Researcher: The target is an AraC effector-binding domain-containing protein from Bacillaceae.

Target sequence: MEINVASLEDKLLVGIGWTGPYGRGSEIPRLFTKFQQMIPSIHHINGDECIYAPFHDRATDFTYYCTVEVDRVEKLPPGLVELSLPAGEYAHALYEGLSTEVEQAYFAIFNWIKENGFEKDYSRLSVEKYLSQDREINETEDRRKLELFVPIKQK

Starting minibinder: GIDIHKVLKEVKKTFKEKFGHNVVVPRTYDEEKGKYNLVLHYEYEVSPKKAAEFLEEVDEKYLN

This is the structural model for those sequences.
């Protein structure tokens, strides 16, 4: 797995979120299924048909979002969340492999961050990016293909 | 009416001035109450109690 520095521009995201304890990761596929049903109600989706999944880890739980990027929000529909991702740099990798090995990919990224003179930027969210063209592989139980973005800052 | 994006710009600025850290502010709209609800995602160094007090002040000043 190759790890590099990549930039994301400012993004306005609309989607749904879930907060729960570690060990309840089975709720994330359910969140994706629910979100897919809600996408038709989201207006002004930009030409990037990717799903952006920012998440925030805390000591005892985490919050995970399933979103699409929009150009603007005029009226936020009930049941949807709006959030902004600020422009910034990330440690980036394309992950393709077993769904059970994504955590190991994150450990490799964290080590890479330290080895390359960066720090993780805890004031920003990590982001998982799913391309629409990879939907079929990601709908399986056992394989994933996604981009991993861990926010970084200079030491 | 409330311009939520203008409020969010001020909230992010004020949070950084008070706590020294950036913040991510997801928001939903409650149609029954006619108001936005804000969530704060912040660094572990920020006290949850003080962040909750900050959010109460924002709600009083900008969202009602």
């Amino acid at each position: 797995m190759e790890i590099n520095v990549a930039s994301l521009e400012d993004k306005l995201l609309v989607g749904i979120g879930w907060t729960g304890p570690y060990g309840r990761g089975s709720e994330i596929p359910r969140l994706f299924t629910k979100f897919q049903q809600m996408i038709p109600s989201i207006h002004h989706i930009n030409g990037d048909e990717c799903i952006y999944a920012p998440f925030h880890d805390r000591a005892t739980d985490f919050t995970y979002y399933c979103t699409v990027e929009v150009d603007r929000v005029e009226k936020l529909p009930p049941g949807l969340v709006e959030l902004s991702l600020p422009a910034g740099e990330y440690a980036h990798a394309l992950y393709e492999g077993l769904s059970t090995e994504v955590e190991q990919a994150y450990f490799a990224i964290f080590n890479w961050i330290k080895e390359n003179g960066f720090e993780k930027d805890y004031s920003r969210l990590s982001v998982e990016k799913y391309l629409s063209q990879d939907r079929e592989i990601n709908e399986t139980e056992d394989r994933r293909k996604l981009e991993l973005f861990v926010p970084i800052k200079q030491k | 009416g409330i311009d939520i994006h203008k409020v969010l710009k001020e909230v992010k600025k004020t949070f950084k001035e008070k706590f020294g850290h950036n913040v991510v502010v997801p928001r939903t709209y409650d149609e029954e109450k006619g108001k936005y609800n804000l969530v704060l995602h912040y660094e572990y160094e920020v006290s949850p109690k003080k962040a909750a007090e900050f959010l109460e002040e924002v709600d009083e000043k900008y969202l009602n």

Modeller: All structures and binding effects here are computed predictions, not measurements.

Researcher: What does H41T, in a binder loop, do?

Modeller: It underperforms badly in silico against the starting design, which is the reference. H41 hydrogen-bonds to the target's H56 and Y65 and rests against H56, T63 and L125. The mutant has no reliable bound model, perhaps because threonine cannot match the ring's reach and bonding geometry.

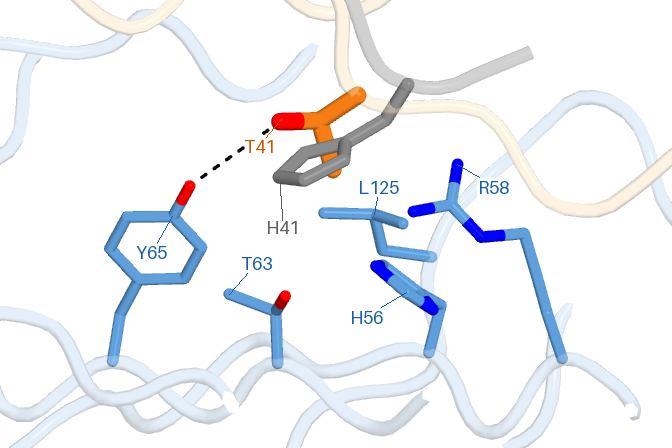
H41T, with the old side chain gray, the new one orange, and target H56, R58, T63, Y65 and L125 blue. Dashes in these pictures mark polar contacts in a single prediction; only those that persist from model to model count as bonds in the text.

Researcher: And the loop substitutions N22L and Y42F together?

Modeller: The predicted effect is strongly negative. In the reference, N22 only grazes target S123, while Y42 hydrogen-bonds through its backbone to target H56. Both substitutions remove polar side-chain groups, but the mutant's placement is uncertain and neither can be singled out.

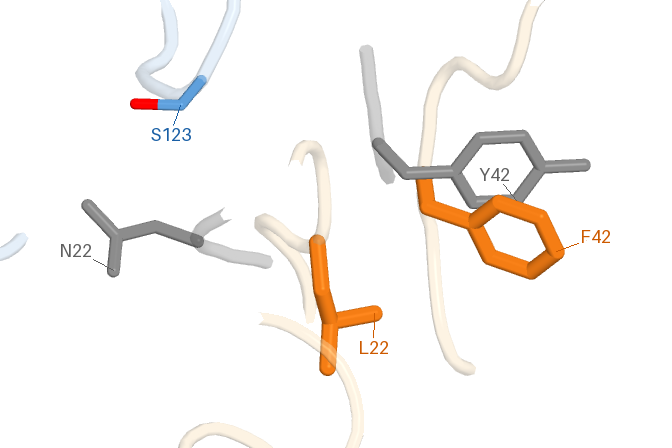
N22L and Y42F, shown with target S123.

Researcher: How does E31I fare?

Modeller: It is predicted to be very damaging. From a binder loop, E31 forms a salt bridge with target K75. Isoleucine has no charge to offer that lysine, which may be why no dependable complex emerges.

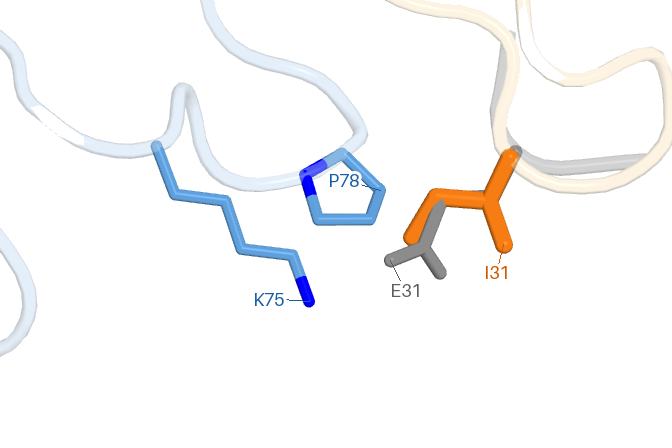
E31I beside target K75 and P78.

Researcher: What about V24R with H41N?

Modeller: This mutant heavily underperforms in silico, with its position unresolved. Loop residues V24 and H41 both lie against target L125 in the reference. Arginine brings charge to a hydrophobic contact and asparagine gives up the ring, so either could be responsible.

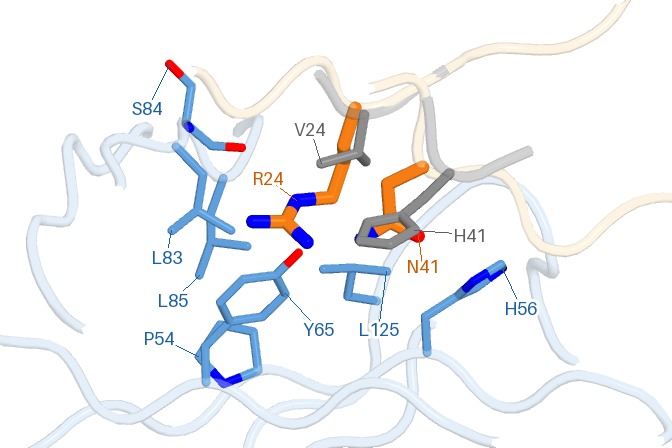
V24R and H41N overlaid on the reference pose, with target residues including H56, Y65, L83 and L125.

Researcher: In the binder's first strand, what comes of R27N plus T28W?

Modeller: A large negative effect is predicted. R27 pairs backbone to backbone with target E82, forms a salt bridge with it, touches L83 and hydrogen-bonds to S84. T28 sits against target V81. Lost charge or added bulk could upset this strand pairing, but there is no trustworthy pose to consult.

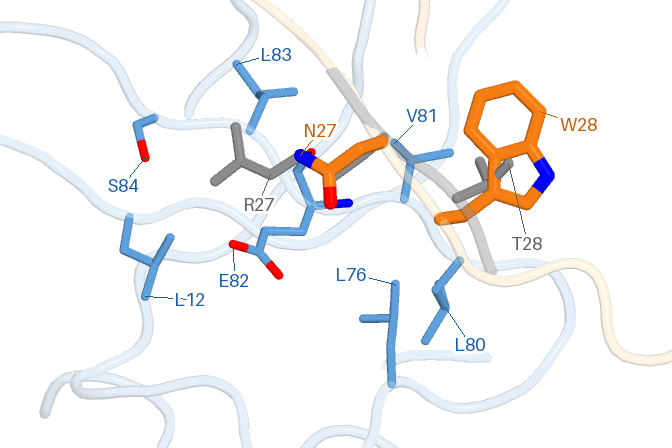
R27N and T28W with target residues including V81, E82, L83 and S84.

Researcher: What happens with N22H alone?

Modeller: It is predicted to be severely damaging, leaving the binder without a clear placement. Histidine is bulkier than asparagine, but the faint original contact with target S123 does not explain so large an effect.

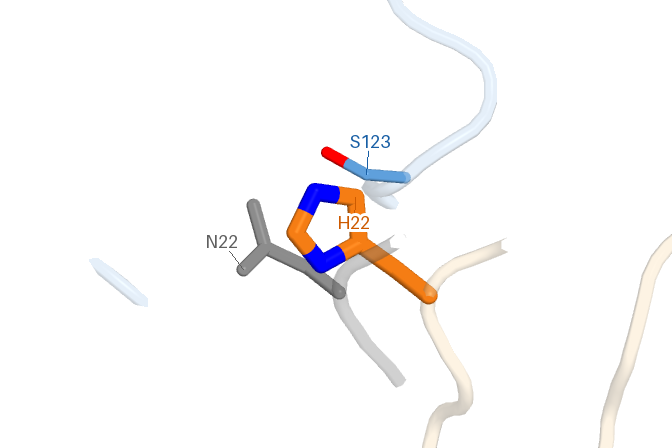
N22H near target S123.

Researcher: How does H41M compare with the reference?

Modeller: It underperforms by a wide margin in silico. Methionine still nestles against target H56, T63 and L125, and also against F55 and Y65, but histidine's hydrogen bonds vanish and the binder shifts. Its Y42 loses the backbone bond to target H56 and meets R58, while its V24 reaches target L83. Binder E43 leaves target D121 and S123 and forms a salt bridge with K120. Extra packing apparently cannot replace the polar ring.

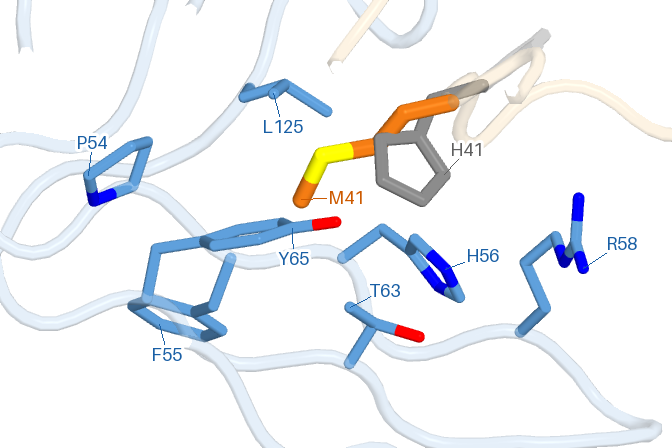
H41M among target residues including F55, H56, T63, Y65 and L125.

Researcher: And T28M?

Modeller: The predicted effect is sharply negative, and the bound arrangement is uncertain. Threonine is short and beta-branched, which suits a strand and probably fits against target V81 better than a long, flexible methionine.

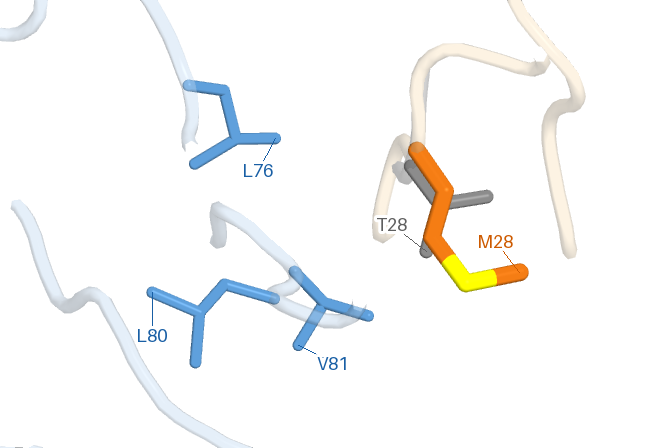
T28M with target L76, L80 and V81.

Researcher: What does Y42A do?

Modeller: It is predicted to be highly damaging. The backbone hydrogen bond to target H56 survives, and binder H5 gains one to target E82. However, binder E31 loses its salt bridge to target K75, and binder Y44 comes away from target Y122. The tyrosine may therefore help indirectly, by supporting the binder's shape.

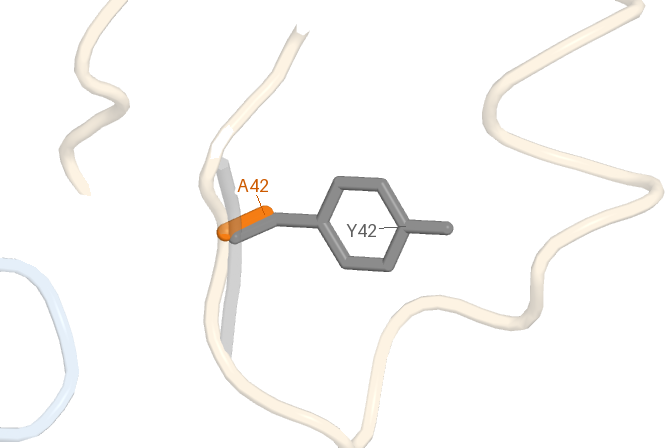
Y42A, with no target residue close enough to be drawn.

Researcher: What about V25R, in the loop before the first strand?

Modeller: In silico it underperforms severely and yields no convincing complex. V25 hardly reaches target E82, so direct contacts offer little explanation.

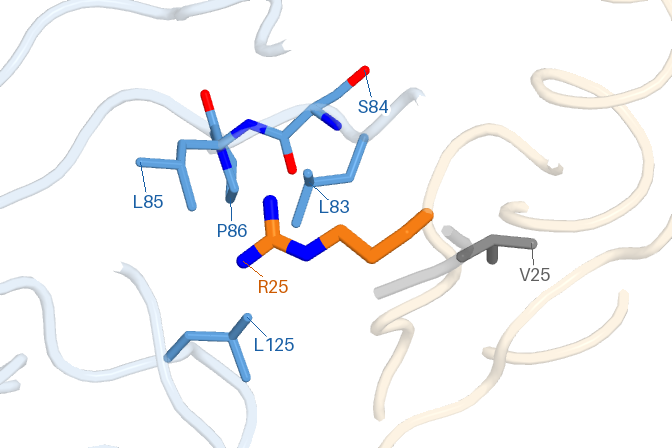
V25R overlaid on the reference pose, with target L83, S84, L85, P86 and L125.

Researcher: How does N22M turn out?

Modeller: Its predicted effect is strongly negative, with no reliable placement. The marginal contact between N22 and target S123 again says little, though this loop position may dislike larger side chains.

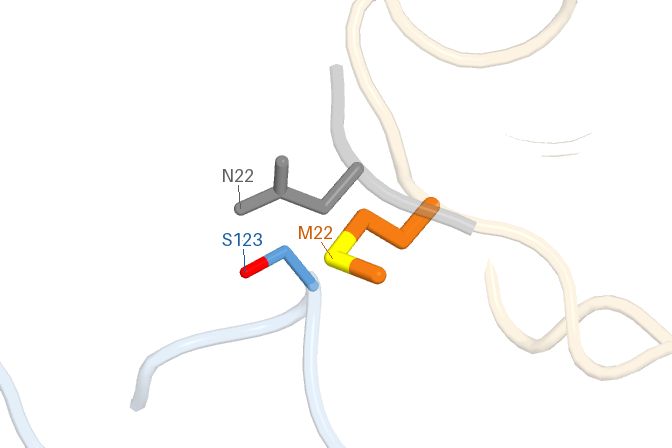
N22M alongside target S123.

Researcher: And R27K combined with E31D?

Modeller: The pair is predicted to be very damaging. The charges that meet target E82 and K75 in the reference are preserved, yet the complex is poorly defined. Reach and geometry seem to matter beyond charge for at least one of these positions.

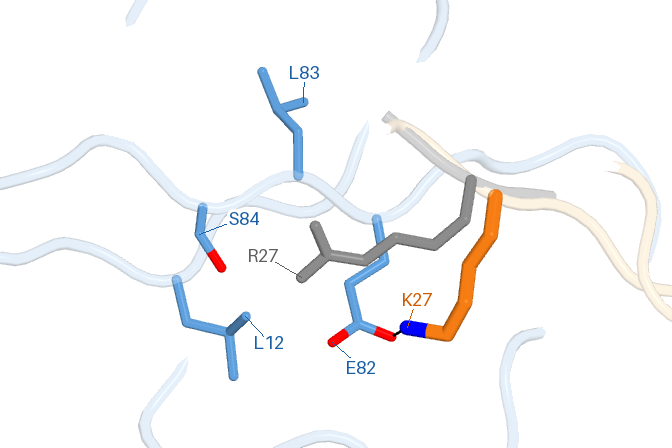
R27K with target L12, E82, L83 and S84.

Researcher: What comes of N22Q with R27D?

Modeller: That mutant greatly underperforms in silico and cannot be placed with confidence. Aspartate would put a negative charge by target E82, where arginine supplies a positive one, and glutamine lengthens the side chain near target S123. Either or both may contribute.

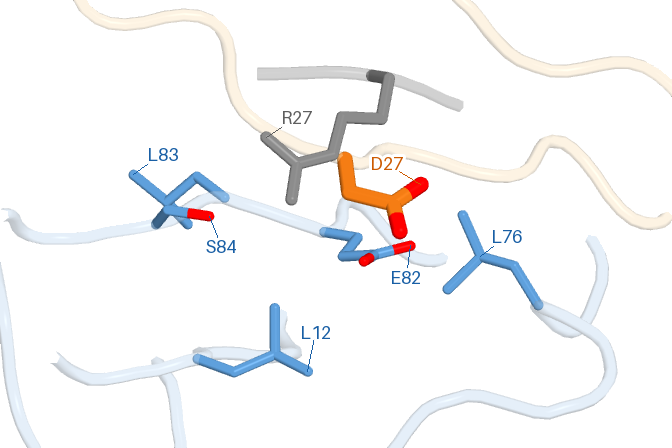
R27D overlaid on the reference pose, with target L12, L76, E82, L83 and S84.

Researcher: How about T28R?

Modeller: The predicted effect is large and negative. No dependable model shows what replaces threonine's contact with target V81. Taken with T28M, this suggests that long side chains suit the position poorly, whether charged or not.

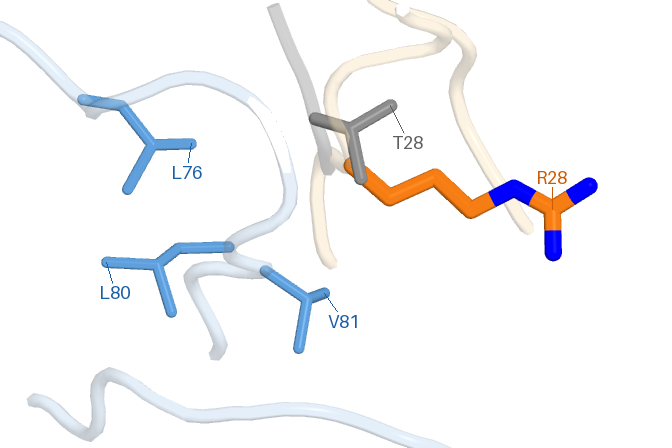
T28R overlaid on the reference pose, with target L76, L80 and V81.

Researcher: What does N22D do?

Modeller: It outperforms the starting design in silico and becomes the reference. Aspartate merely brushes target S123, as asparagine does, so the contacts do not account for the gain. Unlike leucine, histidine, methionine or glutamine, it keeps both asparagine's small size and its polarity, and the added negative charge may suit the loop or its surroundings.

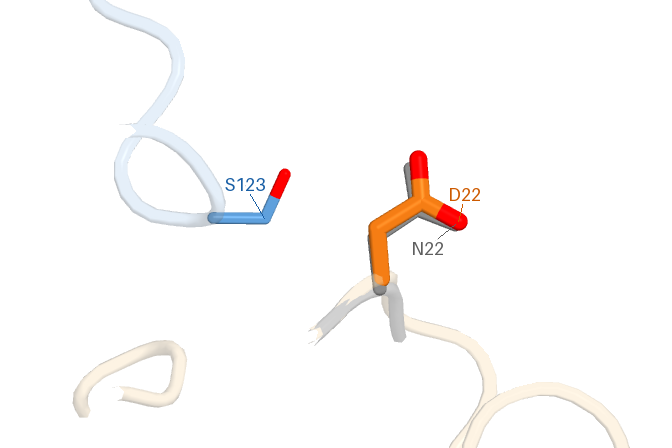
N22D next to target S123.

Researcher: With D22 in place, how does Y42R fare?

Modeller: It is predicted to be severely damaging and is not kept. Arginine forms a salt bridge with target D61 but also approaches the positively charged R58. Binder residues 41 and 42 lose their hydrogen bonds to target H56, and binder E43 parts from target Y122 and S123. New contacts from binder V24 to target L83 and binder Y29 to target L76 seem too little to offset the disturbed loop.

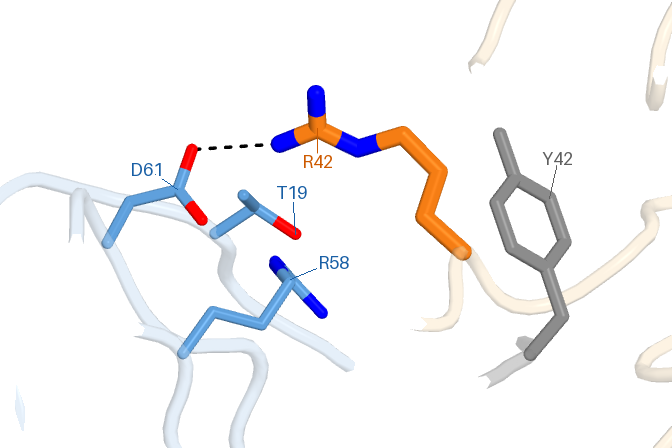
Y42R, with the old binder overlaid on the new pose, beside target T19, R58 and D61.

Researcher: And Y44P, in the same loop?

Modeller: The predicted effect is positive, so P44 joins D22 in the reference. Proline leans on target Y122 just as tyrosine does, so that contact needs no large aromatic ring. Proline's restricted backbone may steady the loop, although the contacts alone do not show why it helps.

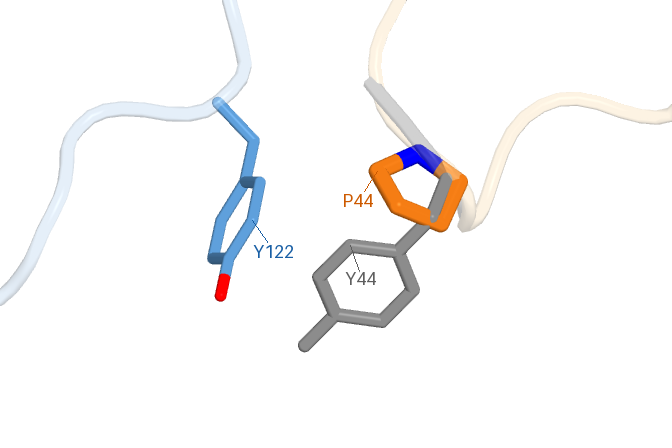
Y44P against target Y122.

Researcher: What about R27Y together with E43A?

Modeller: The combination is predicted to be advantageous, and both are carried forward. Y27 keeps the backbone pairing with target E82, packs against and hydrogen-bonds to that residue, and reaches L76. Arginine's salt bridge and its contacts with target L83 and S84 are gone, as is binder E31's contact with target P78. A43 still touches target S123, loses Y122, and no longer places a negative charge near D121. Aromatic packing or relieved repulsion could explain the gain, but no mutant separates them.

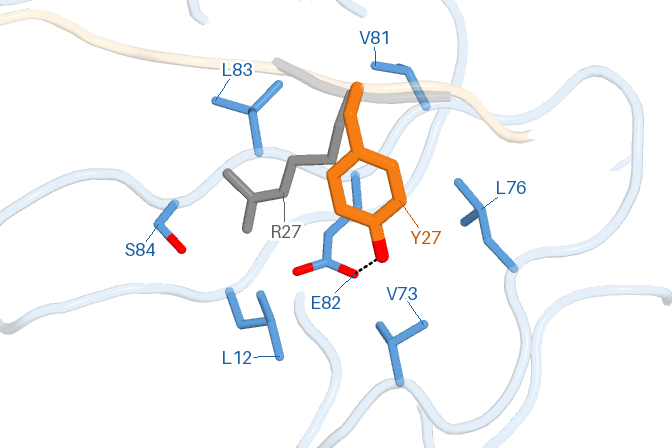
R27Y with target residues including L76, E82, L83 and S84.

Researcher: Which design ranks best overall?

Modeller: The one carrying N22D, R27Y, E43A and Y44P. It far outperforms the start in silico, and its interface is modelled with confidence.

Final sequence: GIDIHKVLKEVKKTFKEKFGHDVVVPYTYDEEKGKYNLVLHYAPEVSPKKAAEFLEEVDEKYLN

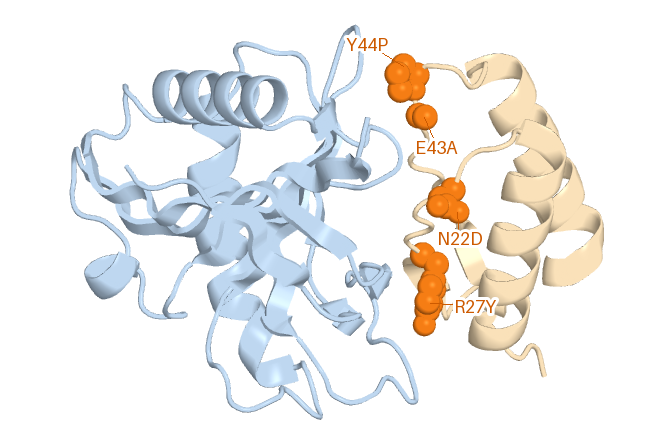
The final complex, with the target pale blue, the binder pale orange, and side chains that differ from the start as orange spheres.

Researcher: So what does this target want from a binder?

Modeller: The predictions favor a binder strand paired with the target backbone at E82, with tyrosine at 27, assessed only alongside A43, and a compact threonine at 28 against target V81. Around it, binder H5 hydrogen-bonds from the first helix to target E82, and binder E31 pairs with target K75. The binder's V24 covers target L125, and its P26 covers target Y65 and L83.

They also favor histidine at binder position 41, which combines packing with hydrogen bonds to target H56 and Y65, followed by tyrosine at 42. Small, uncharged A43 and P44 suit the target's S123 and Y122, and aspartate is preferred at binder position 22.

The predictions argue against bulkier residues at 22, long ones at 28, arginine at 25, removing the charge at 31, and trading the hydrogen bonds around target H56 for extra packing or a new salt bridge.